Side-chain changes in a minibinder against a Hydrogenothermaceae cupin

A histidine in one of the target's loops lies where two helices of the starting binder come together on its surface. The target is a cupin domain-containing protein from Hydrogenothermaceae, possibly a single domain of it, and the minibinder has 63 residues. All structures and changes in binding described here are computed, and none has been measured.

Target sequence: MALKIYPVSEKFSSEKPISEKLIATDNMVVVHFYLKKGQKIPLHASKSDVFVTVLRGKGKFFYGSEEQYELLEIEDSLYYYPEEPHGFEAEEDMIVQAVIAPNPQKKIEL

Starting binder sequence: MSKEEWKELLEETERAYKVANEAVAEAKETGDIEAGMERFLELMPGIDKDLLIFIFWFVADLQ

The predicted pose of the binder on its target:
């Protein structure tokens, strides 16, 4: 049965980026990241597909290294390939929706 | 970054997830999340602390 999701608005912290998992199953995670200007999700990698969309603000979206990035703003999306290093830094207060499949927290052995 | 460096980052991130799953579960049971994060960092020497802190909080945010 379908589930309507109500994310918490304006879940920013002055101390660190905030993540809010809207859905987390073995097969996927849908998460909102809340970054105040200047906050960063550092480079990391997984075997998952990652699809990100900017819901508010704008930022640098790193791929492969911090020296390679796309600048994304509201309604822009980016796909990260499996195993590709990725992260992002807020150029203004930013909300990012990420869809991650499969769930990188779960055991990677299938 | 080189392909070798990509592989190393992938392996570090995967290890961080596995250790964080256990460390976060223990921290939630004791109720001291800050102590749990410090223990997690101590278990993962040689890995970038900013990466470890991100993974810990990402894991700690429950569904």
């Amino acid at each position: 049965m379908a589930l309507k999701i109500y994310p918490v608005s304006e879940k920013f912290s002055s101390e660190k980026p905030i993540s809010e998992k809207l859905i987390a199953t073995d097969n996927m995670v849908v998460v909102h990241f809340y970054l105040k200007k200047g906050q960063k999700i550092p480079l990391h990698a997984s075997k998952s597909d990652v699809f990100v969309t900017v819901l508010r603000g704008k930022g640098k979206f790193f791929y492969g290294s911090e020296e390679q990035y796309e600048l994304l703003e509201i309604e822009d999306s980016l796909y990260y390939y499996p195993e590709e290093p990725h992260g992002f830094e807020a150029e203004e207060d930013m909300i990012v929706q990420a869809v991650i499949a499969p769930n990188p927290q779960k055991k990677i052995e299938l | 970054m080189s392909k070798e460096e990509w592989k190393e980052l992938l392996e570090e991130t995967e290890r961080a997830y596995k250790v964080a799953n256990e460390a976060v579960a223990e921290a939630k049971e004791t109720g001291d999340i800050e102590a749990g994060m410090e223990r997690f960092l101590e278990l993962m020497p040689g890995i970038d602390k900013d990466l470890l802190i991100f993974i810990f909080w990402f894991v700690a945010d429950l569904q």

Binder helix 1 runs along target loop residues L43 to K47 and E83 to P85, while helix 3 covers target F33, I41 and P42 and reaches K16 and K21. Both touch the histidine, H44. Each step changes the parent sequence, meaning the best binder so far, and is compared with it.

The first step combines W6R in helix 1 with F54W in helix 3. W6 touches target G64, E84 and P85, and F54 rests on target F33, I41, P42 and H44. The pair is predicted to boost binding and is carried forward. R6 forms a salt bridge with E84 and still touches P85, while W54 meets the same four residues with a larger ring. Charge pairing, fuller packing or both may be responsible.

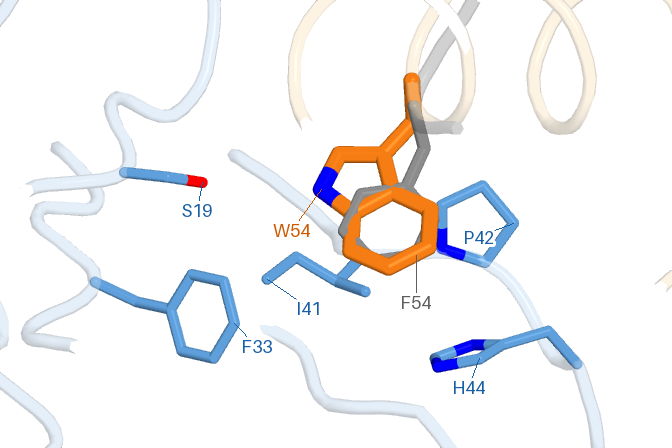
F54W beside target F33, I41, P42 and H44, with the old side chain gray, the new one orange and target residues blue. Dashes in these pictures mark polar contacts in a single prediction; the text follows the consensus of the predictions, so the two can differ.

Next come D61S and L62K, at the end of helix 3. D61 hydrogen-bonds to the backbone of target S19, and L62 lies against target K21 and bonds to it through its own backbone. Computed binding goes down, so the parent stays. S61 touches S19 without the hydrogen bond, and K62 only grazes K21, possibly because like charges repel.

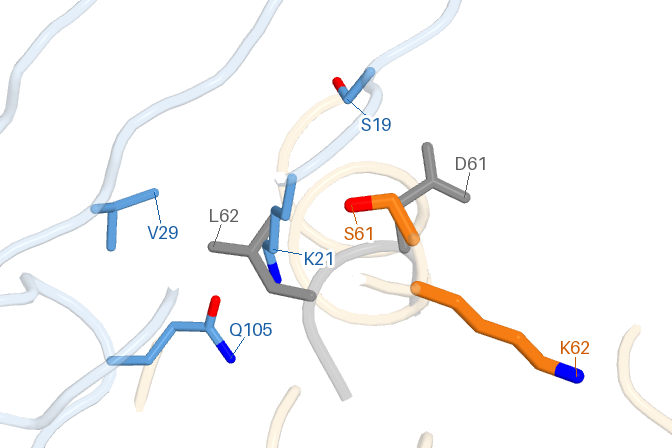
D61S and L62K near target S19 and K21.

L10D is then paired with L62P. L10, in helix 1, sits against target A45, S46, K47 and E83, and L62 against target K21. The variant is far less likely to bind, by the model, and is dropped. It has no reliable placement on the target. Aspartate would put a negative charge near E83, and proline could distort the helix end, so either might be at fault.

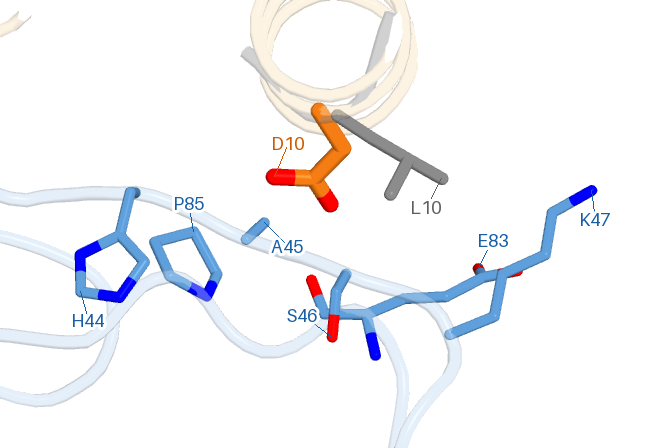
L10D near target A45, S46, K47 and E83, with the variant laid onto the earlier design's pose.

The following step makes L9T and W57E. L9 of helix 1 touches target L43, H44, A45 and P85, and W57 of helix 3 leans on target K16. Predicted affinity is much lower, and the parent is kept. Again the model cannot settle on a pose. Threonine is shorter and less suited to a helix than leucine, which may matter, but its effect is not separated from that of W57E.

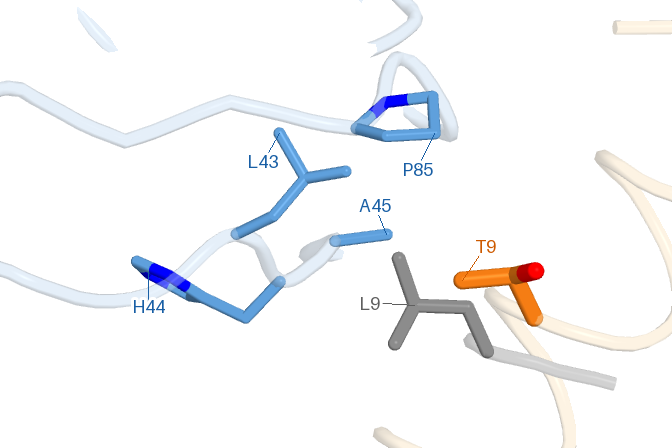
L9T beside target L43, H44, A45 and P85.

D48P alters a binder loop residue that has no steady contact with the target. The change is predicted to destabilize the complex and is not kept. P48 makes no steady contact either, but binder L51 loses target P42, hinting that the stiffer loop shifts the start of helix 3.

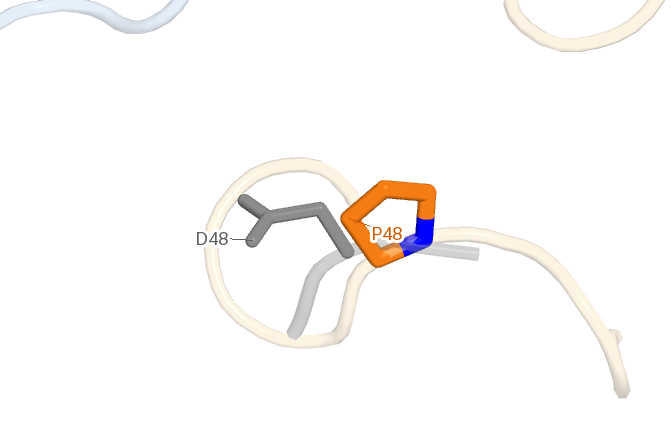
D48P, with no target residue close enough to be drawn.

R6K replaces the arginine that pairs with target E84 and touches P85. Computed binding falls, and arginine stays. Lysine preserves both contacts, so they do not explain the result, although binder D61 loses its hold on target S19. Arginine's broader charged group may suit this spot better.

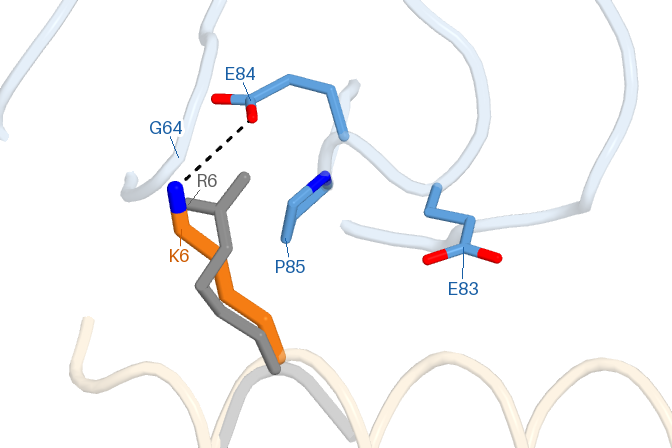
R6K near target E84 and P85.

W54M and L62E are made together, replacing the ring on target F33, I41, P42 and H44 and the leucine on target K21. They are predicted to diminish binding and are discarded. M54 reaches only I41, and E62 finds no steady partner despite the nearby lysine. Lost packing at either position could account for this.

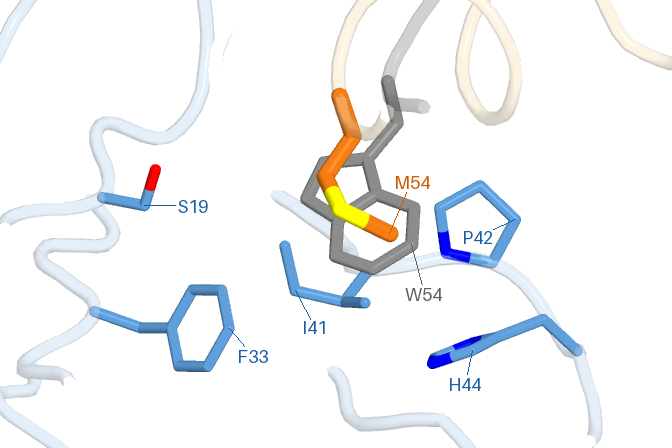
W54M beside target F33, I41, P42 and H44.

F58Y adds a hydroxyl to a helix 3 ring that touches target S19 and F33. Predicted affinity is higher, and Y58 joins the parent sequence. The tyrosine has the same partners and no new hydrogen bond, so the contacts leave the gain unexplained.

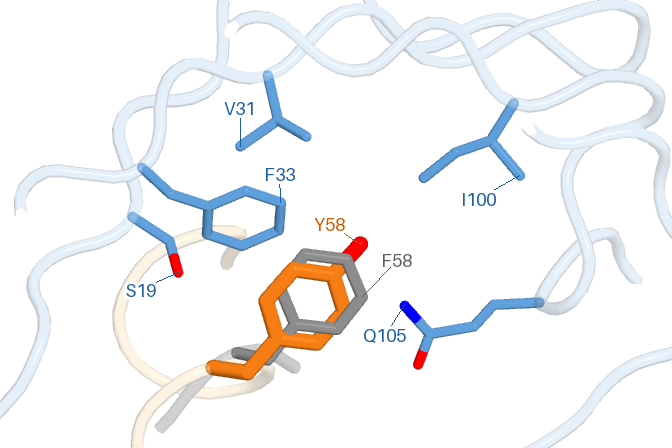
F58Y near target S19, V31 and F33.

The next step joins L10F to L62Q, changing the leucines that lie on target A45, S46, K47 and E83 and on target K21. Computed binding goes down sharply, and both leucines stay. F10 keeps its neighbors and Q62 gains a hydrogen bond to target S19, but binder R6 loses its salt bridge and L9 loses target A45. The bulkier ring may displace helix 1, though L62Q cannot be excluded.

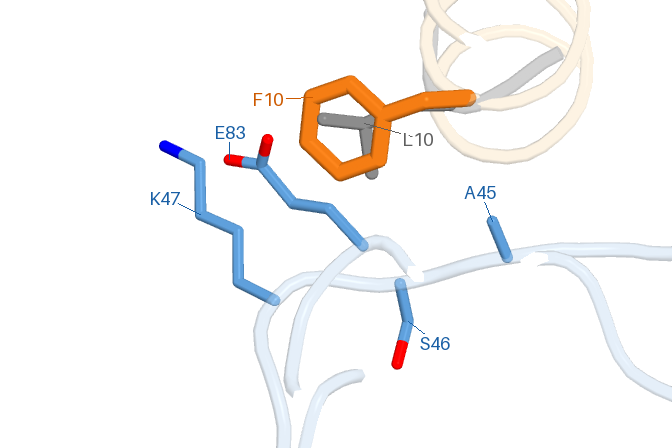
L10F beside target A45, S46, K47 and E83.

R6M and E14Y both lie in helix 1, where R6 pairs with target E84 and E14 at this stage only brushes target K47. Together they are predicted to destabilize the complex greatly, and neither is kept. No dependable pose emerges. Removing two charges that complement the target may leave the helix poorly anchored.

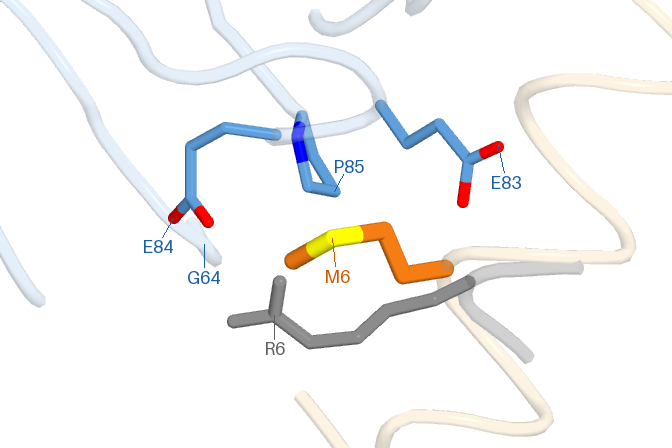
R6M near target E84 and P85, with the variant laid onto the earlier design's pose.

Y17K is combined with W54F, a return to the starting residue. Y17 of helix 1 rests on target Q105, and W54 on target F33, I41, P42 and H44. By the model, this variant is much less likely to bind, so the parent stands. K17 barely reaches target S46 and Q105, while F54 keeps all four partners. The loss of one ring and the shrinking of another may both contribute.

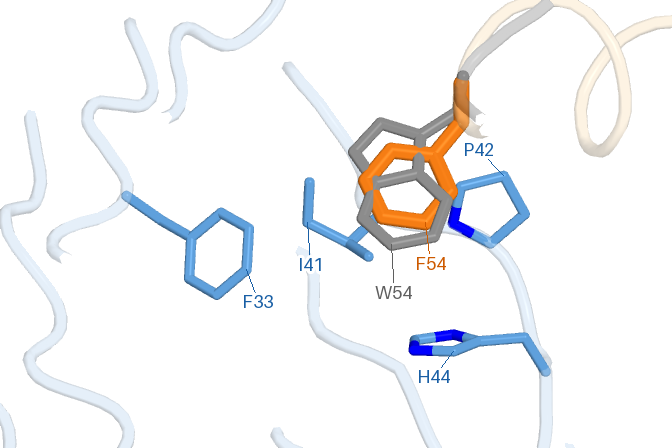
W54F beside target F33, I41, P42 and H44.

L9M and E14D follow, with L9 on target L43, H44, A45 and P85 and E14 just within reach of target K47. Predicted affinity is lower, and the changes are set aside. M9 loses A45, and the shorter D14 has no steady contact, suggesting that shape or reach matters even when chemical character is conserved.

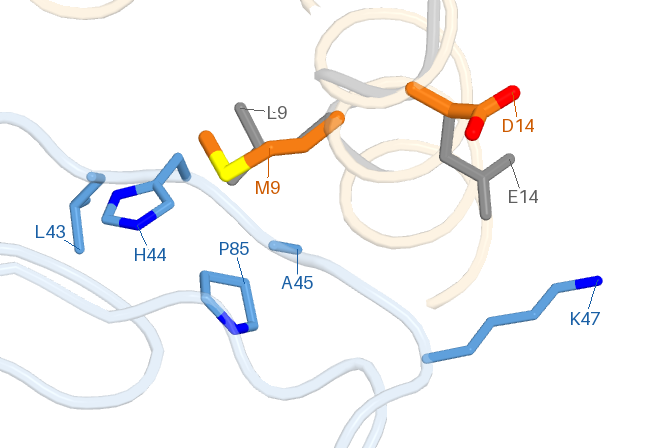
L9M and E14D near target L43, H44, A45, K47 and P85.

Y58D puts an acid in place of the ring on target S19 and F33. It is predicted to diminish binding, and tyrosine is retained. D58 gains a hydrogen bond to S19 and both a salt bridge and a backbone hydrogen bond with target K21, but it leaves F33. These polar contacts apparently do not repay the lost aromatic packing.

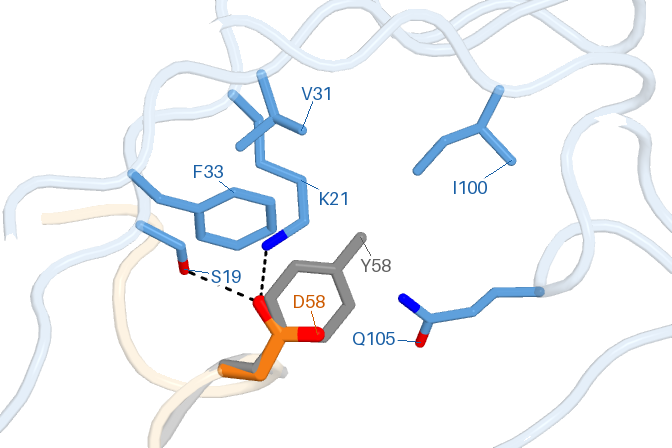
Y58D near target S19, K21 and F33.

W54L and D61T replace the ring on target F33, I41, P42 and H44 and the aspartate bonded to the target S19 backbone. Computed binding drops steeply, leaving the parent in place. L54 touches only I41, T61 bonds to target K21 instead of S19, and binder Y58 leaves S19 and F33. As in the methionine variant, helix 3 seems to sit differently without a ring at position 54, though both variants carry a second change.

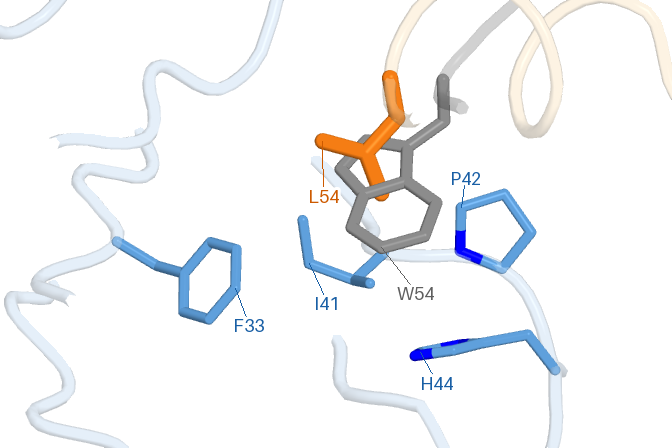
W54L beside target F33, I41, P42 and H44.

Y17F and W57D alter the rings that touch target Q105 and K16, respectively. The pair is predicted to stabilize the complex and becomes part of the parent sequence. F17 still rests on Q105, D57 adds a salt bridge to its contact with K16, and binder L62 now touches target S19. The charge pair is a plausible cause but is not isolated. Since an acid can be accommodated here, L9T becomes the likelier suspect in the earlier step with W57E.

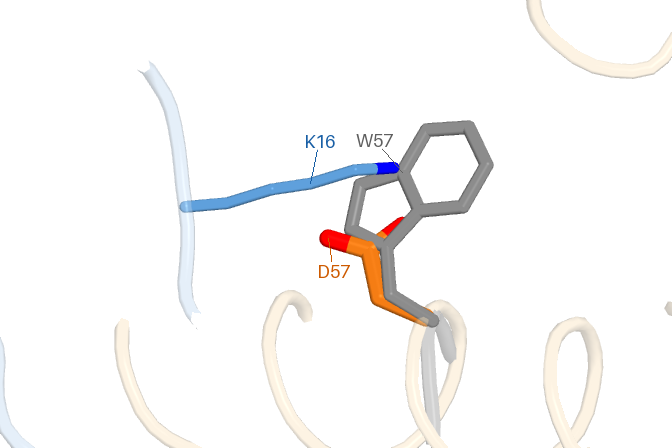
W57D beside target K16.

R6E reverses the charge of the residue paired with target E84 and touching P85. Predicted affinity is far lower, and the change is rejected. The model finds no convincing pose, consistent with repulsion between E6 and the acidic target loop.

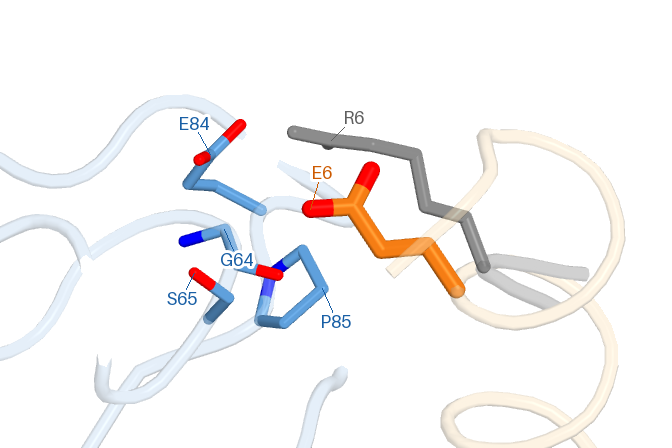
R6E near target E84 and P85, with the variant laid onto the earlier design's pose.

R6I puts a branched hydrophobic residue in place of the same arginine, next to target E84 and P85. The binder is less likely to bind, by the model, and R6 remains. Isoleucine keeps P85 but cannot form the salt bridge. Lacking the positive charge appears less costly than reversing it.

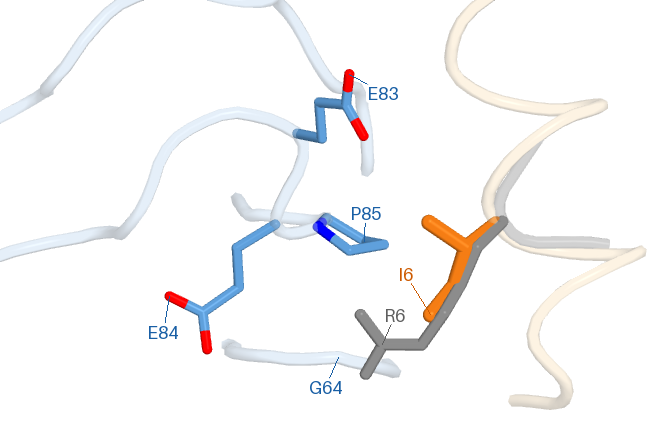
R6I near target E84 and P85.

The best design carries W6R, Y17F, F54W, W57D and F58Y. Its modelled interface is confident, and its predicted binding is far better than that of the starting binder.

Final binder sequence: MSKEERKELLEETERAFKVANEAVAEAKETGDIEAGMERFLELMPGIDKDLLIWIFDYVADLQ

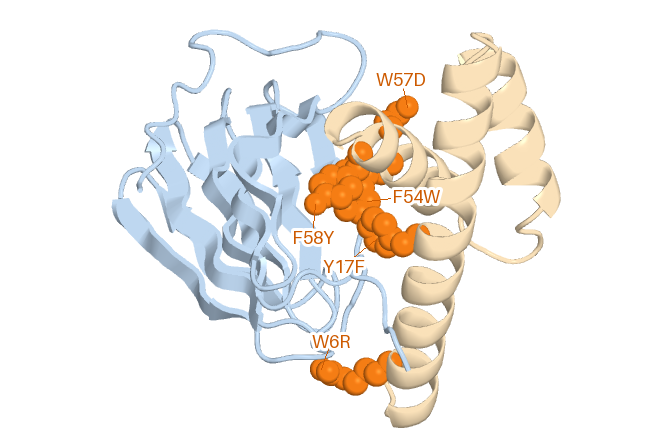
The final complex, with the target pale blue, the binder pale orange and side chains that differ from the start as orange spheres.

For this target, the predictions favor a packed center flanked by complementary charges. The center uses binder leucines 9 and 10 along the target's H44 loop, tryptophan 54 over target I41, P42 and H44, and tyrosine 58 against target S19 and F33. Around it, binder R6 pairs with target E84, E14 with K47 and D57 with K16. The favored design also keeps a ring at position 17 on target Q105, and D61 and L62 along target S19 and K21. Hydrogen bonds from binder T13 to the target A45 backbone and from binder N21 to target Q105 persist but are untested.

The predictions argue most directly against replacing arginine 6, especially with an acid, trading the ring at 58 for aspartate, or placing proline at 48. With less certainty, because the changes come in pairs, they also disfavor smaller residues at 54 and substitutes for the leucines at 9, 10 and 62.